Interviewer: What is the target, and where is its site?

Designer: It is a segment of the lysine methyltransferase SMYD2 from the bat Myotis brandtii. The site spans two helices and the loop between them, mixing glutamates with hydrophobic side chains. Every structure and binding effect here is computed, and none is measured.

Interviewer: The target sequence is: MCGHFPQDKAKVKIRKLNDPPKAEAIRDMVRYARNVIEEFRRAKHYKYILDSWGEFTCMSELLEICELSQEKMSSVFEDSNVYMLHMMYQAMGVCLYIQDWEGALRYGQKIIKPYR

The starting antibody Fv, numbered sequentially along each chain, is: VH: QVQLVQSGAEVKKPGSSVKVSCKASGGISGLFKIGWVRQAPGQGLEWVGSVYIRVGIANYARKFQGRVTITADKSSNIAYMELTSLRFEDTAVYYCARTRSFLLPSRNPPSYAPMYVWGQGTTVTVSS VL: QSALTQPPSASGSPGQSVTISCTGTYNDDDYYYSVSWYQQHAGKVPKLMIFEDSKRPSGVPDRFSGSKSGNTASLTVSGLQAEDEADYYCSSYISTSYTYVFGGGTKLTVL

This is the structural model for those sequences.
């Protein structure tokens, strides 16, 4: 059974309301987020290579990357930011693949949680 | 084919910092971790932390939280481990190791990527 | 905190079989992933011998076998040879914290 999301232990840091993020911090985090998304997409498509052991990322590592990248991005991005939602969506997809229905539901609820 | 080459030995005073590098070369695809494992003289292996080199996502053993920073340079394929506030007990050989995921059809038990390729080690000596 | 416990030493004569145990103790919410085993000769870097409880990387002789029952994993070295004299470490991964853990190591002596 790969992947278990400790929902109570997820450290979604609320950005302090006193200071909005500076333009360079936003630019840096956008660059980071785009790189994570690209490398995550690449990892999902890779297969075995040659005579050596295959080079790909298992589902538990994909979930790990989703969780830790969201933690880093949350220092600059709100939960409703497109990059935050993207990684929540990817985590939900991995949960569905490994049949972690509780995890899939929790991420699905986070994605659709409205500010209305 | 995959090789890891680490920076040279370091001698440091208590309270200072050390930064060890680990260059990965050879056939590389997908997302992999560079893990850092230390071994004090006459002691066992101890995991310090790891980084997904291509995305710069790091994680640390609780013992080192707050004193260690593990980073990566995607363009050069180099990982770095920096340990601050050095103590005499931080004297050890510090290894980097590359993880490898295996394609498995089994759903159980859950698996993870073990440390497959190891660097030569970097001796860090903390003495006054 | 989670720990993997190994006997500090084991021994056997050439041709015999030796089994090294690795028993896990975890905090309430932790999950054991599969167990890996590493061999380390004196002055050398560690080498992966077993992954996913019982699988061997290419190039590891089949006289090295692994198994797991409950929270105890075992490495068995059959047909013991002088070159098997080394330190052996079990290792696993903690799902809740995304952390690796190593056992304390077992020094295997070939008599």
């Amino acid at each position: 059974m790969c992947g278990h999301f400790p929902q109570d232990k997820a450290k979604v840091k609320i950005r302090k309301l006193n200071d909005p993020p500076k333009a360079e911090a936003i630019r840096d985090m956008v660059r980071y987020a785009r790189n994570v998304i690209e490398e995550f997409r690449r990892a999902k498509h890779y297969k075995y290579i040659l005579d050596s052991w295959g080079e790909f990322t298992c589902m538990s590592e994909l979930l790990e990357i989703c969780e830790l990248s969201q933690e880093k991005m949350s220092s600059v991005f709100e939960d409703s930011n497109v990059y935050m939602l993207h990684m929540m969506y990817q985590a939900m997809g991995v949960c569905l693949y490994i049949q972690d229905w509780e995890g899939a539901l929790r991420y699905g609820q986070k994605i659709i949680k409205p500010y209305r | 084919q995959v090789q890891l080459v680490q920076s040279g030995a370091e001698v440091k005073k208590p309270g200072s910092s050390v930064k060890v590098s680990c260059k990965a070369s050879g056939g590389i695809s997908g997302l992999f971790k560079i893990g850092w494992v230390r071994q004090a003289p006459g002691q066992g292996l101890e995991w310090v932390g790891s980084v997904y080199i291509r995305v710069g996502i790091a994680n640390y053993a609780r013992k080192f939280q707050g004193r260690v920073t593990i980073t990566a340079d995607k363009s050069s394929n180099i990982a770095y481990m920096e340990l601050t506030s050095l103590r005499f007990e931080d004297t050890a050989v510090y290894y980097c190791a590359r993880t490898r995921s295996f394609l498995l059809p089994s759903r159980n038990p859950p698996s993870y990527a073990p440390m497959y390729v190891w660097g030569q080690g970097t001796t860090v000596t903390v003495s006054s | 905190q989670s720990a993997l416990t190994q006997p500090p030493s084991a021994s056997g004569s050439p041709g015999q079989s030796v089994t090294i145990s690795c028993t896990g103790t975890y905090n309430d919410d932790d999950y054991y992933y599969s167990v890996s085993w590493y061999q380390q000769h004196a002055g050398k870097v560690p080498k992966l011998m077993i992954f996913e409880d019982s699988k061997r990387p290419s190039g590891v002789p089949d006289r090295f076998s692994g198994s797991k029952s409950g929270n105890t994993a075992s490495l068995t070295v059959s047909g013991l040879q002088a070159e098997d004299e080394a330190d052996y470490y079990c290792s696993s991964y903690i799902s809740t914290s995304y952390t690796y853990v190593f056992g304390g190591g077992t020094k295997l002596t070939v008599l």

Take heavy G56E, heavy R100K and light T96S. This candidate and the starting design bind about equally: true or false?

Designer: True, as predicted, so the start stays. In CDR-H3, heavy R100 lies against target W53 and hydrogen-bonds to its backbone, while lysine only grazes E55. The new heavy E56 brushes target Y32 and K72, and light position 96 loses a faint touch on P6. The W53 contact seems dispensable.

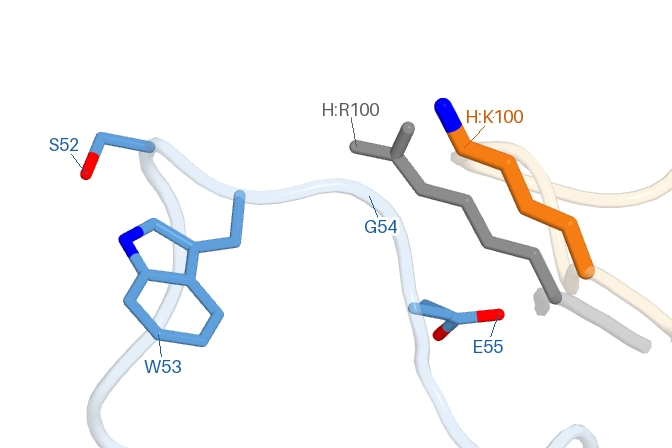
Heavy R100K near target W53 and E55, with the old side chain gray, the new one orange and target residues blue. Each close-up shows one of several predicted models, with close polar atoms joined by dashes; the text follows the consensus of the predictions, so the two can differ.

Interviewer: Do heavy S29P and S111Y weaken the interaction?

Designer: No, the modelled interaction is essentially unaffected, and neither is kept. Proline in CDR-H1 rests on target Y46 as serine does, and heavy Y111 in CDR-H3 gains a backbone hydrogen bond to S60. The pose shifts and heavy R100 leaves W53, so gains and losses may cancel.

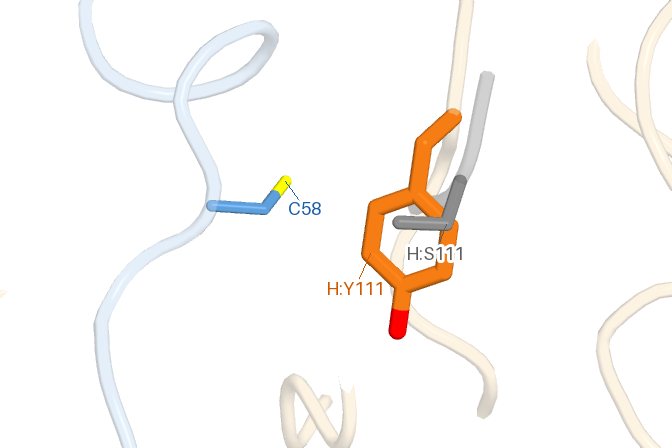
Heavy S111Y beside target C58.

Interviewer: Any binding penalty from light Y93V and Y98F?

Designer: Yes, a large predicted penalty. In CDR-L3, light Y93 hydrogen-bonds to target E64, and light Y98 lies against E64 and E67. Both mutations remove a hydroxyl suited to this acidic patch, but the candidate cannot be placed reliably, so that explanation is an inference.

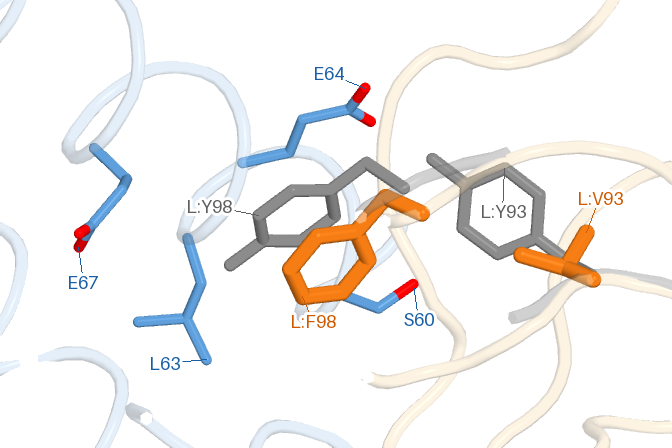
Light Y93V and Y98F overlaid on the earlier pose, near target E64 and E67.

Interviewer: With heavy Y116L, does the antibody hold on as well as before?

Designer: Yes, about as well in the prediction, and the start remains the best design so far. The CDR-H3 tyrosine leans on target W53, whereas leucine finds no steady partner. The pose shifts and heavy R100 also loses W53, again suggesting that this tryptophan contributes little.

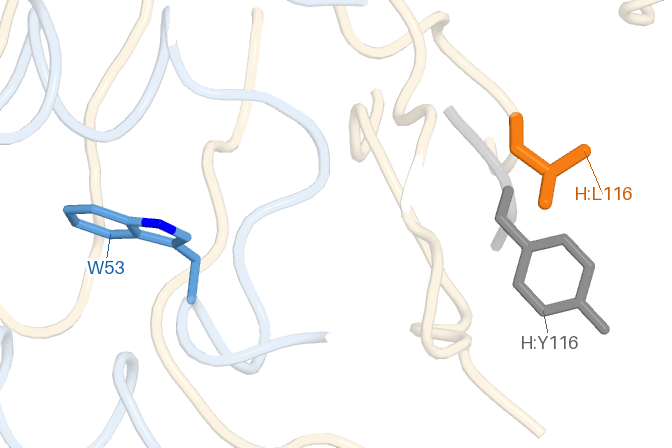
Heavy Y116L beside target W53.

Interviewer: What is the expected affinity change for heavy Y52K?

Designer: A large predicted decrease, with no trustworthy pose. This CDR-H2 tyrosine sits against target E61, E64 and I65 and hydrogen-bonds to E64. Lysine might seem suited to glutamates, but it probably cannot replace a ring that covers hydrophobic surface while positioning a hydroxyl.

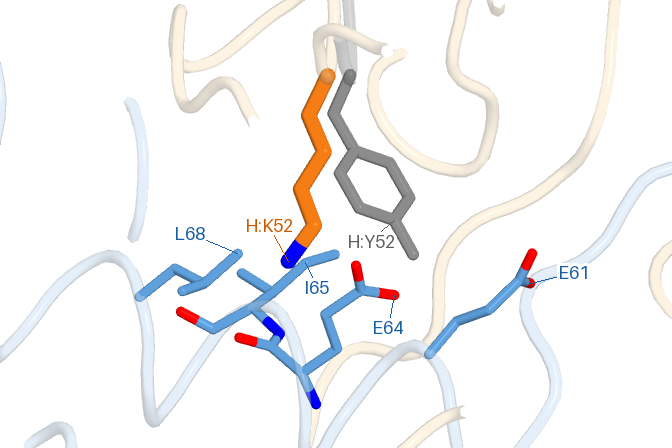
Heavy Y52K overlaid on the earlier pose, near target E61, E64 and I65.

Interviewer: Summarise the consequence of heavy L31R, heavy L103I and light Y98N.

Designer: Predicted binding is greatly reduced, and the placement is uncertain. Heavy L31 in CDR-H1 nestles against target E39, A43 and I65, a partly nonpolar spot that may reject arginine. But heavy L103 against F56 and light Y98 against E64 and E67 change too, so the blame cannot be assigned.

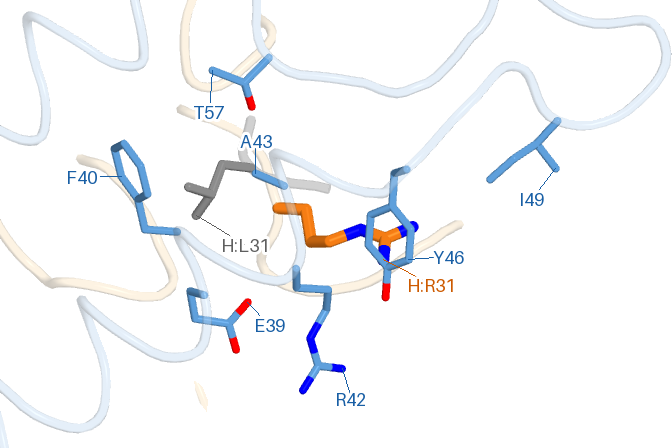
Heavy L31R overlaid on the earlier pose, near target E39, A43 and T57.

Interviewer: With heavy K33Y, R54S and I57S, binding about equals that of the best design so far. True or false?

Designer: False; it is predicted to be far worse. Heavy K33 in CDR-H1 forms a salt bridge with target E64. In CDR-H2, R54 forms one with E39, and I57 covers target I65, L68 and S69. No dependable pose emerges, plausibly because two positive charges and a hydrophobic contact go together.

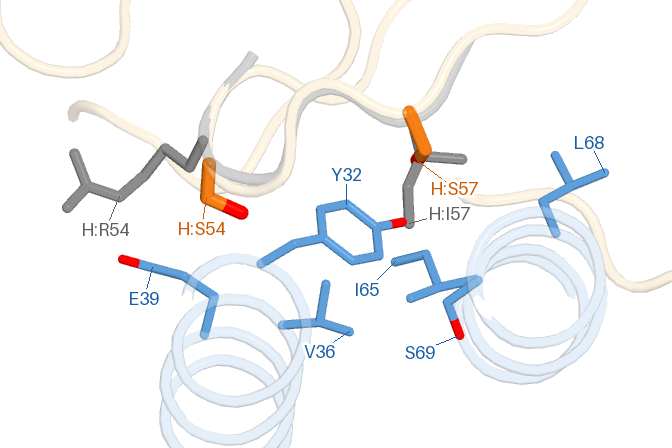
Heavy R54S and I57S overlaid on the earlier pose, near target E39, I65 and L68.

Interviewer: Do heavy R54N, V55L and P110D weaken the interaction?

Designer: No, the computed interaction is much the same, and they are not adopted. Asparagine gives up the bridge to target E39, but also removes a positive charge near target R42, which may compensate. Heavy L55 keeps E39 and trades V36 for I65. Heavy D110 loses most of the proline's contact with target M1 and C2.

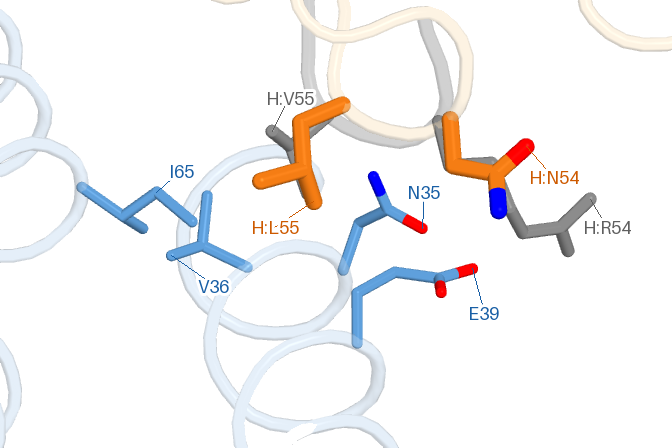
Heavy R54N and V55L near target N35, V36, E39 and I65.

Interviewer: Any penalty from heavy Y52N and I57W?

Designer: Yes, a severe one is predicted, without a credible pose. Asparagine, like lysine, lacks the ring that meets target E61, E64 and I65. Tryptophan may also be too bulky beside target L68 and S69, though its effect is not isolated.

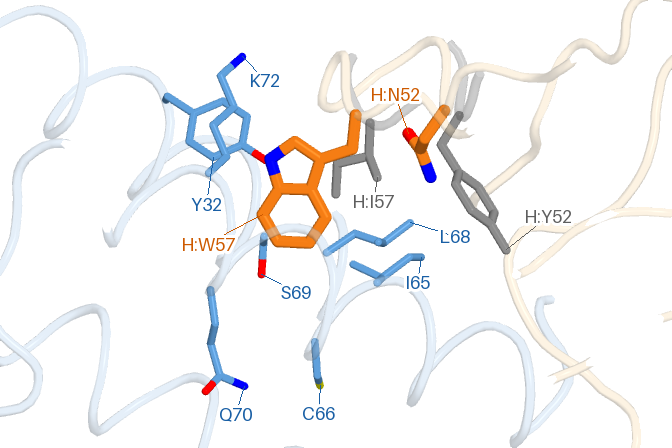
Heavy Y52N and I57W overlaid on the earlier pose, near target I65, L68 and S69.

Interviewer: With heavy G30Y, L103D and N108R, does the antibody still hold on as well?

Designer: Yes, and the prediction is better still, making this the best design so far. Heavy G30 in CDR-H1 hardly reaches target Y46, while tyrosine lies along E39, R42, A43 and Y46 and hydrogen-bonds to E39. In CDR-H3, D103 swaps the leucine's contact with target F56 for a hydrogen bond to S60, and position 108 still only skims M1. The ring is a likely contributor, but the mutations come together and the pose shifts.

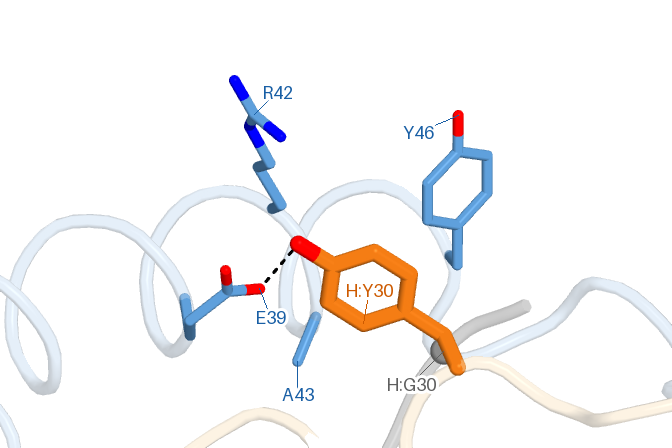
Heavy G30Y against target E39, R42, A43 and Y46.

Interviewer: What affinity change is expected from adding heavy Y30F, Y52E and Y116H?

Designer: A steep predicted decrease, with the pose unresolved. Phenylalanine cannot make the hydrogen bond to target E39, and heavy Y116's contact with W53 is put at risk. Heavy E52 would lose the ring and bring negative charge beside target E64. Given Y52K, I suspect that mutation most.

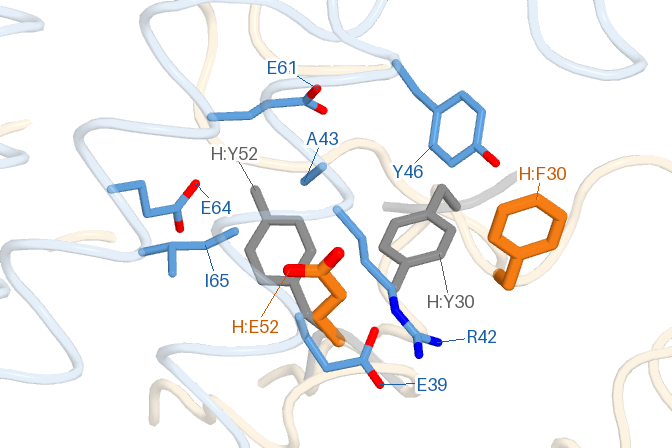
Heavy Y30F and Y52E overlaid on the earlier pose, near target E39, Y46, E64 and I65.

Interviewer: Summarise the consequence of heavy F102G.

Designer: Predicted binding is enhanced, and the mutation is carried forward. The CDR-H3 phenylalanine has no steady target partner, and glycine merely grazes F56. The pose shifts, with heavy I57 reaching target K72 and leaving V36. These contacts do not explain the gain; perhaps glycine lets the loop settle more easily.

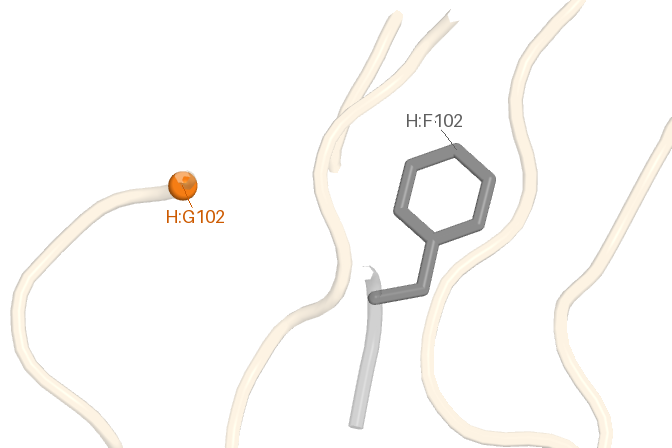
Heavy F102G, with the earlier binder overlaid on the new pose.

Interviewer: Heavy I57P and L104I leave binding about equal to the best design so far. True or false?

Designer: False; modelled binding is far worse. Heavy I57 touches target Y32, I65, L68 and K72, and proline keeps only L68. In CDR-H3, L104 rests on target F56, but isoleucine makes no lasting contact. Either loss of hydrophobic contact could be responsible.

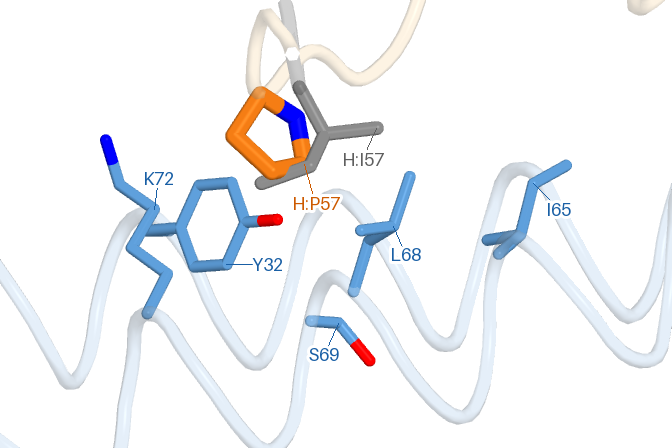
Heavy I57P near target Y32, I65, L68 and K72.

Interviewer: Do heavy I57V and A58T weaken the interaction?

Designer: No, the predicted interaction tightens, and both are kept. Valine gives up target Y32 and K72 but meets V36, I65 and L68, a hydrophobic cluster suited to it. Threonine lightly touches L68, where alanine has no steady contact. As the pose shifts, heavy R100 gains salt bridges to target E55 and E61, and the heavy V55 backbone hydrogen-bonds to N35. Neither mutation can be credited alone.

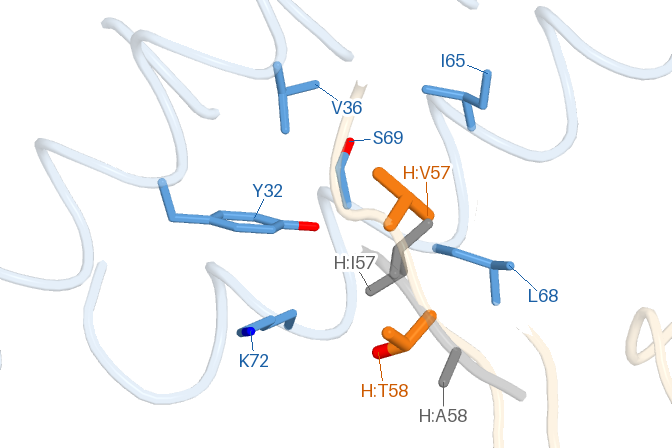
Heavy I57V and A58T near target V36, I65 and L68.

Interviewer: Which design is best overall?

Designer: That one, with heavy G30Y, I57V, A58T, F102G, L103D and N108R and an unchanged light chain. It is predicted to bind far better than the start, with a confidently modelled interface. Its sequence is: VH: QVQLVQSGAEVKKPGSSVKVSCKASGGISYLFKIGWVRQAPGQGLEWVGSVYIRVGVTNYARKFQGRVTITADKSSNIAYMELTSLRFEDTAVYYCARTRSGDLPSRRPPSYAPMYVWGQGTTVTVSS VL: QSALTQPPSASGSPGQSVTISCTGTYNDDDYYYSVSWYQQHAGKVPKLMIFEDSKRPSGVPDRFSGSKSGNTASLTVSGLQAEDEADYYCSSYISTSYTYVFGGGTKLTVL

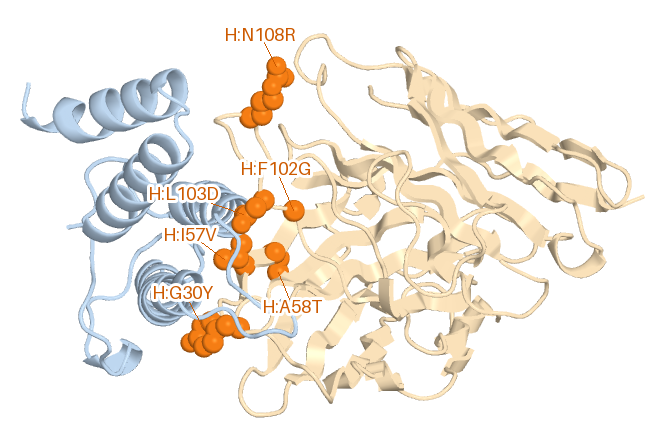
The final complex, with the target pale blue, the binder pale orange and mutated side chains as orange spheres.

Interviewer: What does this target want from a binder?

Designer: The predictions favor tyrosine at heavy 52 against target E61, E64 and I65, the best-supported requirement. They also favor tyrosine at heavy 30 along the helix from E39 to Y46, leucine at heavy 31, a compact branched hydrophobic residue at heavy 57 and glycine at heavy 102. The target's glutamates are met by positive or hydrogen-bonding side chains: heavy K33 at E64, heavy K74 at E39, heavy R98 and R100 at E55, and light Y98 at E67. Contacts with target W53 and the heavy R54 salt bridge look negotiable.

The predictions argue against replacing heavy Y52 or removing both hydroxyls at light 93 and 98. Serine, tryptophan and proline at heavy 57 and arginine at heavy 31 also look risky, although each appears only alongside other mutations.